# Substitutions in a nanobody modelled against a cupin domain protein

Target, a cupin domain-containing protein from Sphingomonadales: MVDVVTDVASFRADEAWGGKRIATFGDTRTDLLWTDKPFHWHTNSADEVFVVLNGRVDMRYRDAGLEKRVWLEAGDMMVIRQGEEHVATPDGEVRLLIVASPAEKED

Starting nanobody: QVQLAESGGGLVQAGGSLRLSCAASGRDFEFVQMGWFRQAPGKERDFVAGIFLPTGDTYYADSVKGRFTITRDNYKNTLYLQMDSLKPEDTAVYYCKGLLFGDDSSGGSSVWGQGTLVTVSS

Folding the sequences together gives this model.
Amino acid sequence: MVDVVTDVASFRADEAWGGKRIATFGDTRTDLLWTDKPFHWHTNSADEVFVVLNGRVDMRYRDAGLEKRVWLEAGDMMVIRQGEEHVATPDGEVRLLIVASPAEKED
Amino acid sequence: QVQLAESGGGLVQAGGSLRLSCAASGRDFEFVQMGWFRQAPGKERDFVAGIFLPTGDTYYADSVKGRFTITRDNYKNTLYLQMDSLKPEDTAVYYCKGLLFGDDSSGGSSVWGQGTLVTVSS
């Protein structure tokens, strides 16, 4: 069975940074997210590809201890490695695809 | 339906430590995010710490950075908050929150626990 996801620009979640699971391939997850609110500065626990599907995102990140910033437009993506810090701030509403392995943390 | 249950609250002296637990139960569910919030007497509910489950990323309110640590046990479906170097201003009812993934037609919904009281004496 082929699953088709259309009309991404109209997708919404009940809360910012909510979404739905699109697919799982082994341990790797692909999730469609919606947001109109900034996320928090955080350090990635896993490798991630952050894809902007609709809208644009002001991405601030730290590279060798220095804060840097880039705008990601629709169609752009960023690879964020484990241990790297970033914060995503959408410009209005955005739709994102997040591709990552699950981060398993022991208590 | 999905339920969250907090435990581990109590009375502790300033400088002390507590560990809160939040057990998730239910059928066929998955969270986008889980987190801890707190509400001091007469105040609004404030964010404390969270984890974004697709990546495992953790994040904290400025007032607790370096003192509190959020962790999750995937096998037990349990979220933890380790609270160290506690201060009287940390006194609050602490709530666990989970944001569920949606299905094909919706983006999902939130679920809250009942809360656990933490009292930090000076």
């Amino acid at each position: 069975m082929v699953d088709v996801v259309t009309d991404v620009a109209s997708f919404r979640a009940d809360e910012a940074w909510g979404g739905k699971r699109i697919a799982t391939f082994g341990d790797t997850r692909t999730d469609l997210l919606w947001t109109d609110k900034p996320f928090h500065w955080h350090t990635n626990s896993a490798d991630e590809v952050f894809v902007v599907l609709n809208g644009r995102v002001d991405m601030r990140y730290r590279d060798a201890g220095l804060e840097k910033r880039v705008w990601l437009e629709a169609g752009d993506m960023m690879v964020i490695r484990q241990g790297e810090e970033h914060v995503a701030t959408p410009d209005g509403e955005v739709r994102l695809l997040i591709v990552a392995s699950p981060a398993e943390k022991e208590d | 339906q999905v339920q969250l249950a907090e435990s581990g609250g109590g009375l502790v002296q300033a400088g002390g430590s507590l560990r809160l637990s939040c057990a998730a139960s239910g059928r066929d569910f998955e969270f986008v995010q889980m987190g801890w919030f707190r509400q001091a007497p007469g105040k609004e509910r404030d964010f404390v710490a969270g984890i974004f489950l697709p990546t495992g990323d953790t994040y904290y309110a400025d007032s607790v950075k370096g003192r509190f640590t959020i962790t999750r046990d995937n096998y037990k479906n349990t979220l933890y908050l380790q609270m160290d170097s506690l201060k009287p201003e940390d006194t609050a009812v602490y709530y666990c929150k989970g944001l569920l993934f949606g299905d094909d037609s919706s983006g999902g919904s939130s679920v809250w626990g009942q809360g656990t009281l933490v009292t930090v004496s000076s």

The site spans target strands bearing Trp17 to Arg21, Arg29, Leu33 and Glu48, and loops bearing Glu15, Phe39 and Ser45. The nanobody's CDR1 starts with a salt bridge to target Arg21 and Arg29, CDR2 lies against target Leu33 and Phe39, and CDR3 runs along target Glu15 to Arg21. All structures and binding effects are computer predictions, not measurements. Numbering is sequential along each chain rather than by an antibody scheme.

## 1. Phe52→Met/Tyr59→Arg

In CDR2, Phe52 packs on target Leu33 and Phe39, and Tyr59 on target Phe39 and His40. The mutant ranks far worse than the start, with no reliable binding mode. Removing both rings probably undermines packing around target Phe39.

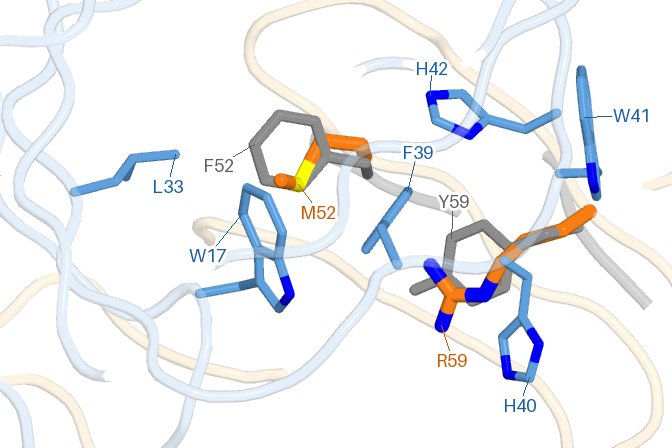
Phe52→Met/Tyr59→Arg near target Leu33, Phe39 and His40, with old side chains gray, new ones orange and target residues blue. In every panel, a dashed line is a polar contact in that particular model; some don't hold up in repeat predictions, and the text doesn't count them.

## 2. Phe52→Tyr/Asp103→Asn

Phe52 rests on target Leu33 and Phe39, while Asp103 in CDR3 grazes target Lys20. This pair ranks far worse and cannot be placed with confidence. A hydroxyl may fit poorly among those nonpolar side chains, though the lost charge could also matter.

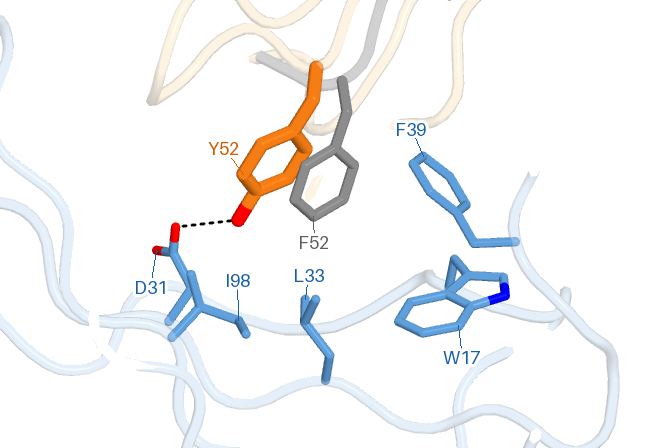
Phe52→Tyr beside target Leu33, Phe39 and Ile98.

## 3. Gln33→Thr/Asp57→Ala

Gln33 in CDR1 hydrogen-bonds to the backbone of target Trp17. Asp57 in CDR2 bonds to target His42 and the Ser45 backbone, packs on His42 and Asn44, and lies near Glu48.

The mutant ranks better and becomes the best design so far. Thr33 has no steady contact, Ala57 packs on target His42, and binder Thr55 gains hydrogen bonds to target Asn44 and Ser45. Relief of repulsion from target Glu48 may outweigh the lost bonds, although neither substitution is isolated.

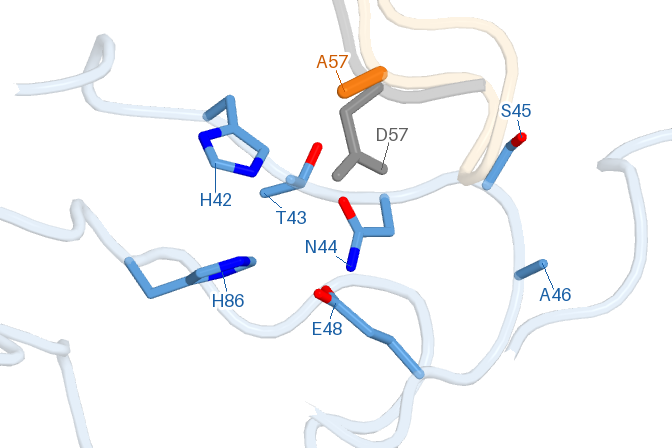
Asp57→Ala near target His42, Asn44, Ser45 and Glu48.

## 4. Ala57→Ser/Phe101→Leu

Ala57 touches target His42, and Phe101 in CDR3 covers target Gly19, Lys20, Arg21 and Asp31. The result ranks better, and both substitutions are carried forward.

Ser57 packs on target Asn44 and hydrogen-bonds to the Ser45 backbone, while binder Thr55 loses its recent contacts. Leu101 keeps all but target Asp31. In CDR1, Phe31 gains a backbone bond to target Arg29, Val32 packs on target Leu33, and Thr33 on target Phe39. Serine offers a bond without a charge, and the smaller leucine may let CDR1 settle closer.

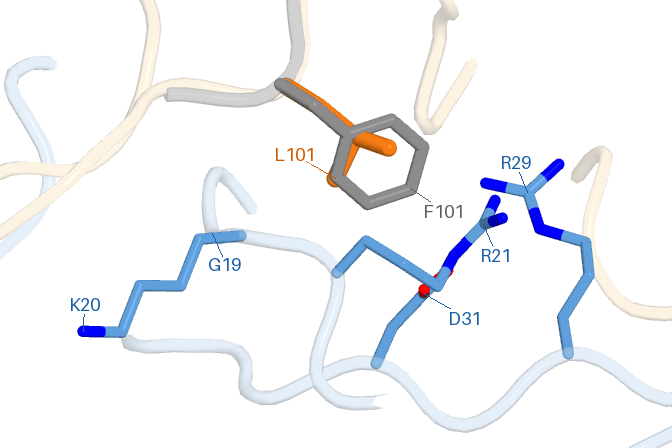
Phe101→Leu against target Gly19, Lys20, Arg21 and Asp31.

## 5. Asp104→Tyr/Ser110→Phe

In CDR3, the Asp104 backbone hydrogen-bonds to target Lys20, and Ser110 bonds to target Glu15. With aromatics at both positions, the design ranks far worse and has no dependable pose. Phenylalanine cannot replace the serine hydroxyl, and either ring may crowd the loop.

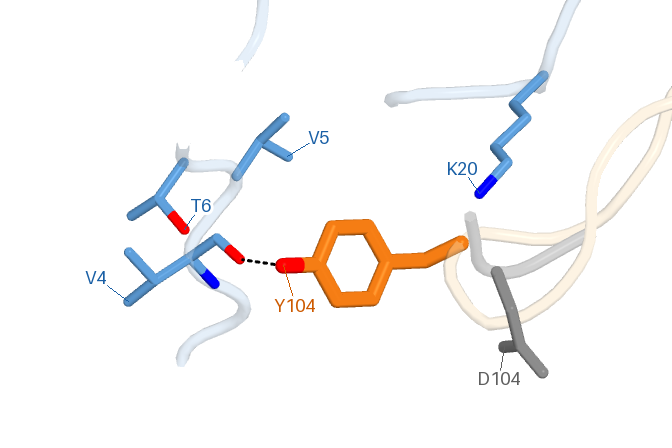
Asp104→Tyr near target Val4, Val5, Thr6 and Lys20.

## 6. Phe52→Trp/Thr55→Val

Phe52 now packs on target Leu33, Phe39 and Ile98, and Thr55 in CDR2 on target Glu48. The mutant ranks worse than the best design so far.

Trp52 keeps those partners, reaches target Trp17 and hydrogen-bonds to Glu48, while Val55 packs on target Ala46 and Glu48. The added contacts do not explain the decline. The larger ring may strain the fit, or valine may suit an acidic neighbor less well than threonine.

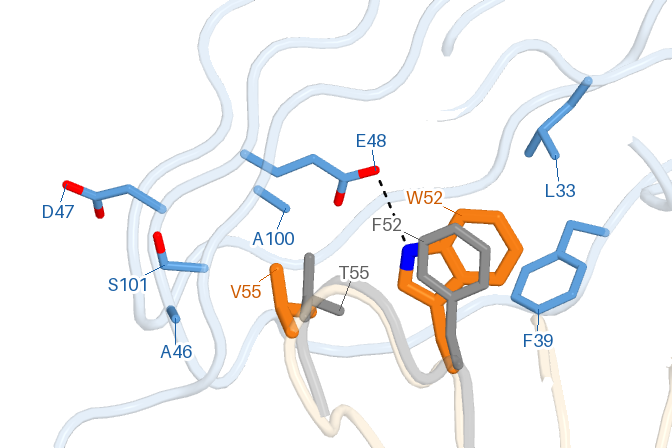
Phe52→Trp/Thr55→Val among target Leu33, Phe39, Ala46 and Glu48.

## 7. Thr33→Ile/Tyr59→Phe

Thr33 contacts target Phe39, and Tyr59 lies against target Phe39, His40 and His42. Removing both hydroxyls gives a design that ranks far worse.

Ile33 only brushes target Trp17 and Phe39, and Phe59 loses target His42. Binder Thr55 gains backbone bonds, but Phe52, Ser57 and Leu99 lose their links to target Ile98, Ser45 and Trp17, respectively. The nanobody appears to shift to a poorer fit.

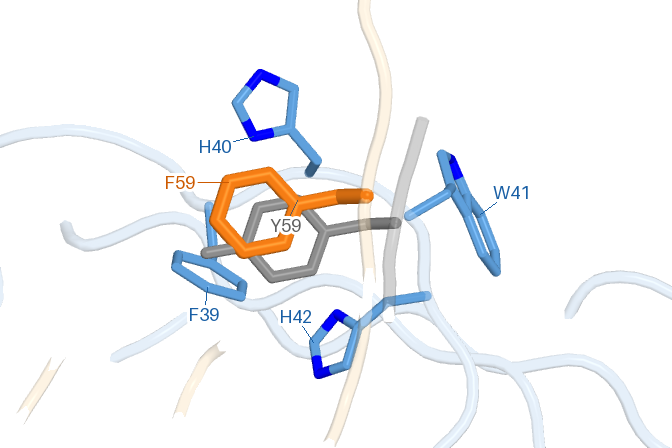
Tyr59→Phe beside target Phe39, His40 and His42.

## 8. Tyr59→Asn/Asp104→Tyr

Tyr59 packs along target Phe39, His40 and His42, and the Asp104 backbone bonds to target Lys20. The mutant ranks far worse, and its placement is uncertain. Asparagine is probably too small to cover that aromatic patch, but Tyr104 also appears in mutant 5 and could contribute to both declines.

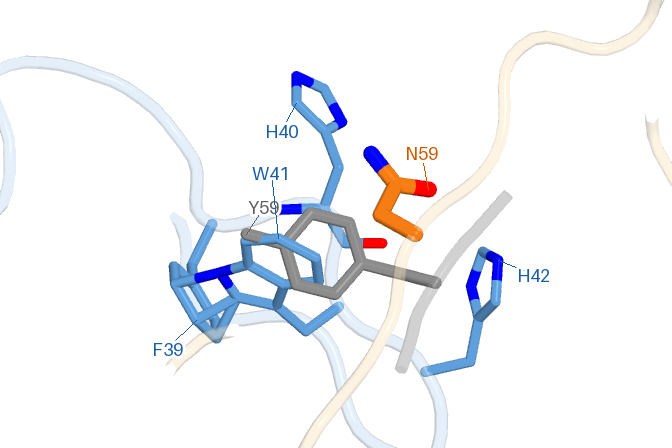
Tyr59→Asn near target Phe39, His40 and His42.

## 9. Gly102→Tyr/Ser105→Pro

In CDR3, Gly102 shares a backbone hydrogen bond with target Gly19, and Ser105 grazes target Phe11. Together the substitutions rank worse.

Tyr102 loses that bond, and both new residues make only marginal contact, although binder Ser106 gains a backbone bond to target Asp14. Glycine probably permits a close approach to the strand that tyrosine hinders.

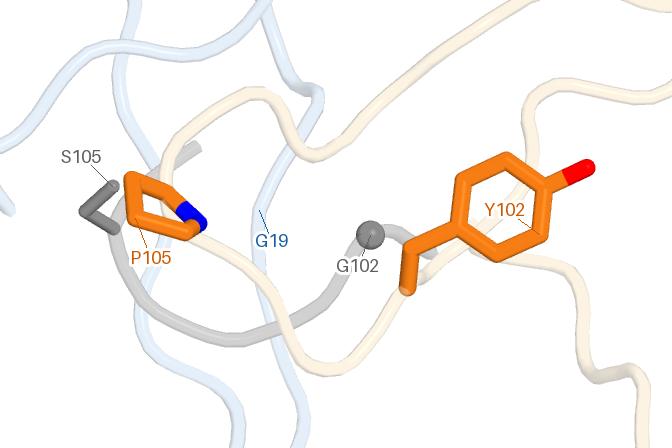
Gly102→Tyr/Ser105→Pro with target Gly19.

## 10. Ser57→Thr/Gly108→Ala

Ser57 packs on target Asn44 and bonds to the Ser45 backbone. Gly108 in CDR3 lightly touches target Ala13, Asp14, Glu15 and Gly19. Although each substitution adds only a methyl group, the mutant ranks far worse, with no convincing pose. Branching at binder position 57 may be awkward, but the cause is unresolved.

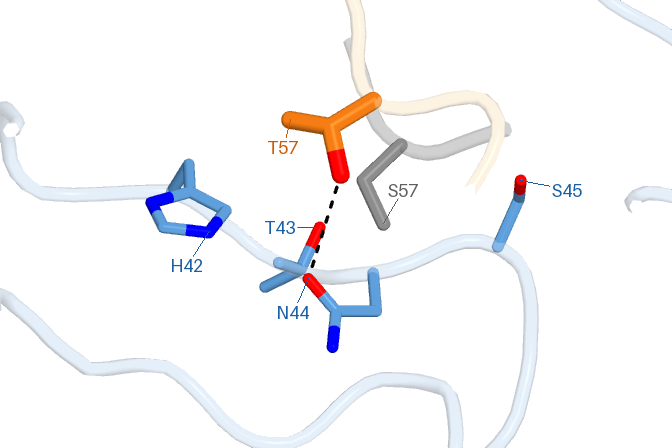
Ser57→Thr beside target His42, Asn44 and Ser45.

## 11. Leu53→Phe/Gly56→Leu

These CDR2 residues now make little contact, Leu53 with target Arg29 and Gly56 with target Ser45. The bulkier pair ranks worse.

Phe53 remains peripheral, while Leu56 packs on target Pro102 and bonds through its backbone to Ser45. Binder Thr55 and Ser57 also gain contacts, but Leu101 loses target Gly19. Gains in CDR2 may come at the expense of CDR3.

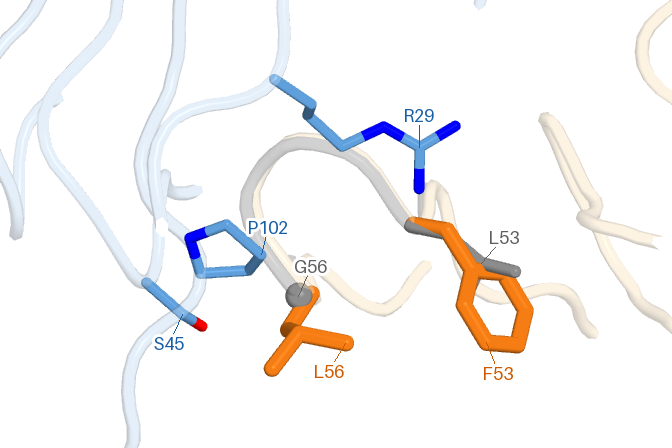
Leu53→Phe/Gly56→Leu near target Arg29, Ser45 and Pro102.

## 12. Pro54→Phe/Ser105→Tyr

Pro54 in CDR2 packs on target Arg29, and Ser105 skims target Phe11. This mutant ranks far worse and yields no trustworthy complex. Proline may hold CDR2 in a shape that a large aromatic disturbs, though Tyr105 could share responsibility.

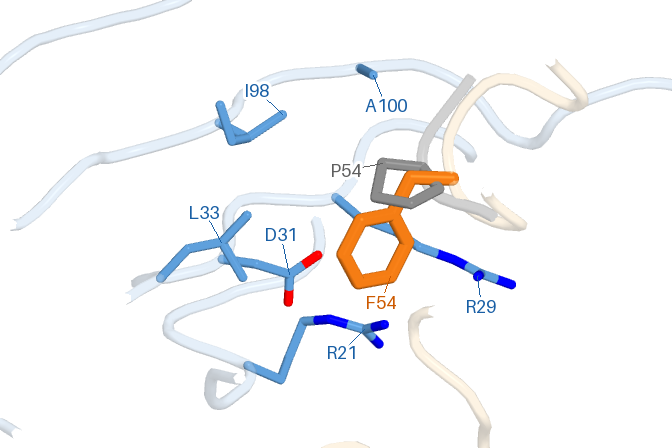
Pro54→Phe near target Arg29, Asp31 and Ile98.

## 13. Thr55→Lys/Lys97→Gln

Thr55 packs on target Glu48, and Lys97 in CDR3 forms a salt bridge with target Glu15. The combination ranks far worse, without a reliable pose. Glutamine gives up the charge pair, and a long lysine at binder position 55 may not fit despite the nearby acid.

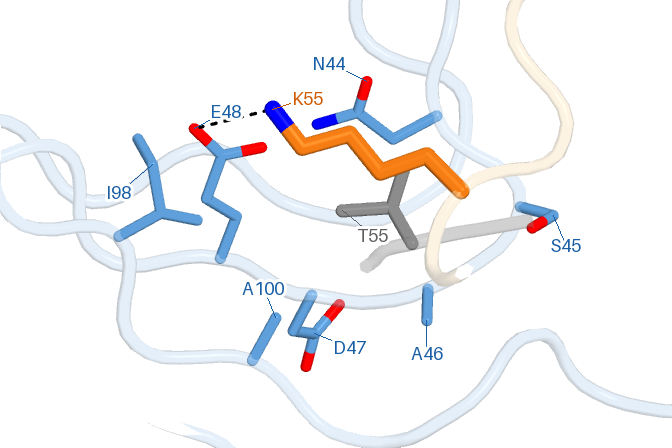
Thr55→Lys near target Ala46, Asp47 and Glu48.

## 14. Gly107→Pro/Gly108→Ser

In CDR3, Gly107 shares a backbone bond with target Arg12, and Gly108 loosely touches target Ala13 to Glu15 and Gly19. The mutant ranks better and takes over as the best design so far.

Pro107 trades the Arg12 bond for packing on target Asp14. Ser108 packs on target Ala13, Gly18 and Gly19 and hydrogen-bonds to the backbones of Asp14 and Gly19. Replacing both glycines probably stiffens the loop while anchoring it.

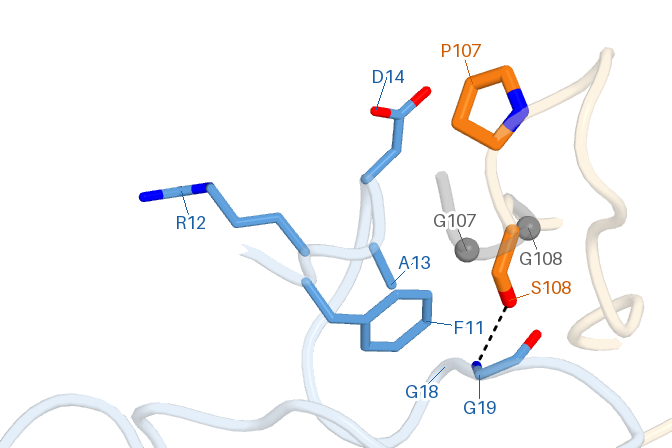
Gly107→Pro/Gly108→Ser against target Ala13, Asp14, Gly18 and Gly19.

## 15. Ser57→Asp/Ser108→Glu

Ser57 hydrogen-bonds to the backbone of target Ser45, and Ser108 to those of target Asp14 and Gly19. With both made acidic, the design ranks far worse and no binding mode is credible. Repulsion is plausible at each site, from target Glu48 at one and target Asp14 and Glu15 at the other.

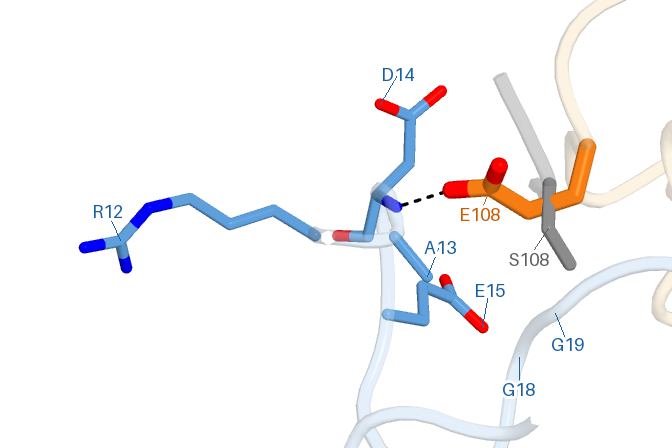
Ser108→Glu near target Asp14, Glu15 and Gly19.

## 16. Ser57→Asp/Leu101→Phe

Ser57 contacts target Asn44 and Ser45, and Leu101 packs on target Gly19 to Arg21. Restoring the starting residues at both positions ranks worse.

Asp57 regains its bond to target His42 but again sits near Glu48. Phe101 regains target Asp31, while the CDR1 contacts acquired in mutant 4 disappear, consistent with the earlier inference about leucine. Because a pose survives with Asp57 here, Glu108 probably contributed to the larger decline in mutant 15.

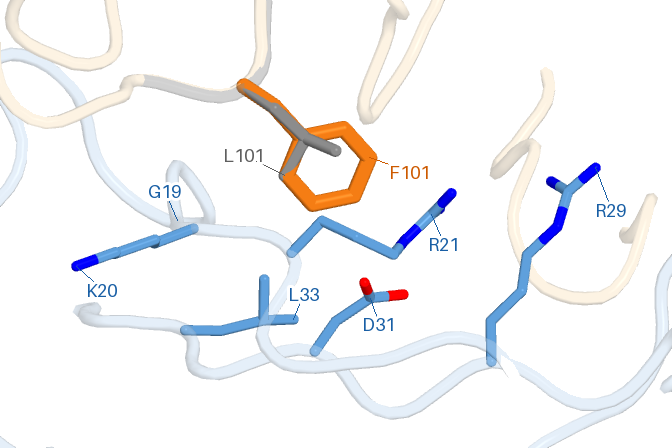
Leu101→Phe beside target Gly19, Arg21 and Asp31.

## 17. Leu99→Ile/Ser109→Lys

In CDR3, Leu99 packs on target Glu15, Trp17 and Gly18, and Ser109 grazes target Asp14. The mutant ranks about the same and is not carried forward.

Ile99 retains only target Glu15, and Lys109 stays marginal, with no salt bridge. Either the lost packing matters little or the added positive charge offsets it.

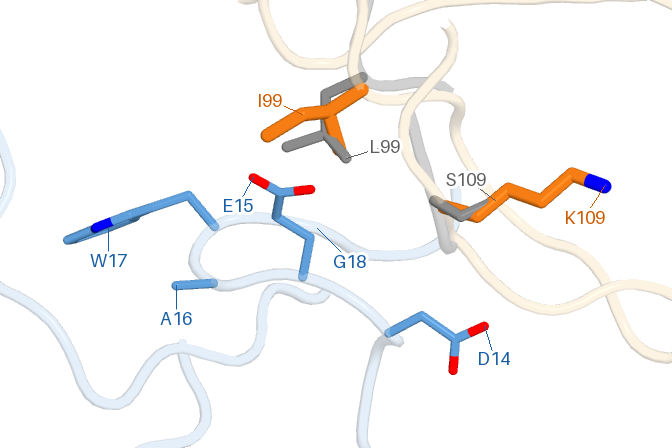
Leu99→Ile/Ser109→Lys near target Asp14, Glu15 and Trp17.

## 18. Val32→Leu/Pro54→Trp

Val32 packs on target Leu33, and Pro54 on target Arg29. Enlarging both leaves the design ranked far worse.

Leu32 moves to target Gly18 and Gly19, while Trp54 keeps target Arg29 and reaches Ala100, Pro102 and Ala103. Binder Phe31, Thr33 and Phe52 lose target Arg29, Phe39 and Leu33, respectively. The extra bulk seems to exchange central contacts for peripheral ones.

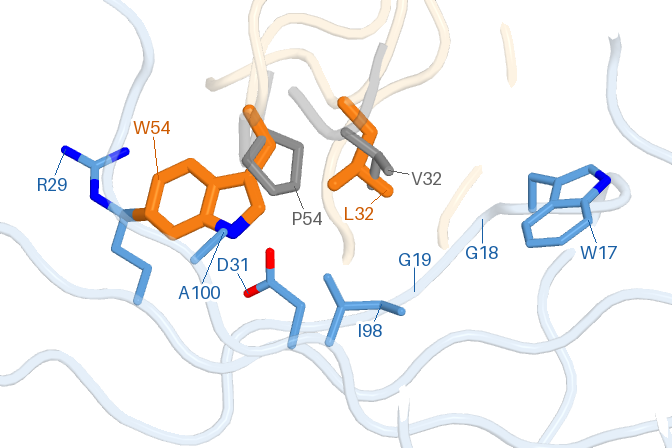
Val32→Leu/Pro54→Trp near target Gly18, Gly19, Arg29 and Ala100.

## The resulting design

The best design overall is mutant 14, which carries Gln33→Thr/Asp57→Ser/Phe101→Leu/Gly107→Pro/Gly108→Ser. It ranks far better than the start, and its interface is predicted with confidence.

Its sequence: QVQLAESGGGLVQAGGSLRLSCAASGRDFEFVTMGWFRQAPGKERDFVAGIFLPTGSTYYADSVKGRFTITRDNYKNTLYLQMDSLKPEDTAVYYCKGLLLGDDSSPSSSVWGQGTLVTVSS

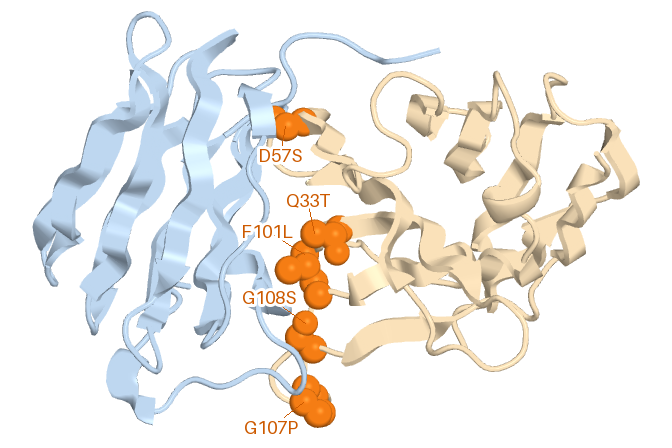
The final complex, with the target pale blue, the binder pale orange and side chains that differ from the start as orange spheres.

## What the predictions favor

Because substitutions come in pairs, preferences at single positions remain inferences. The predictions favor an aromatic core, with binder Phe52 on target Leu33, Phe39 and Ile98, and binder Tyr59 on target Phe39, His40 and His42. Compact residues surround it at binder Val32, Thr33, Pro54 and Thr55, and a small, neutral Ser57 bonds to the target backbone near Glu48.

In CDR3, the favored arrangement places Leu101 and Gly102 along target Gly19 to Arg21, with Pro107 and Ser108 anchoring the loop around target Asp14 and Gly19. Binder Lys97 and Ser110 meet target Glu15, and binder Glu30 pairs with target Arg21.

The predictions disfavor acids at binder positions 57 and 108, replacement of either core aromatic, and bulky side chains in place of small loop residues. Extra contacts alone do not raise the ranking, particularly when they displace those around target Leu33, Phe39 and Gly19.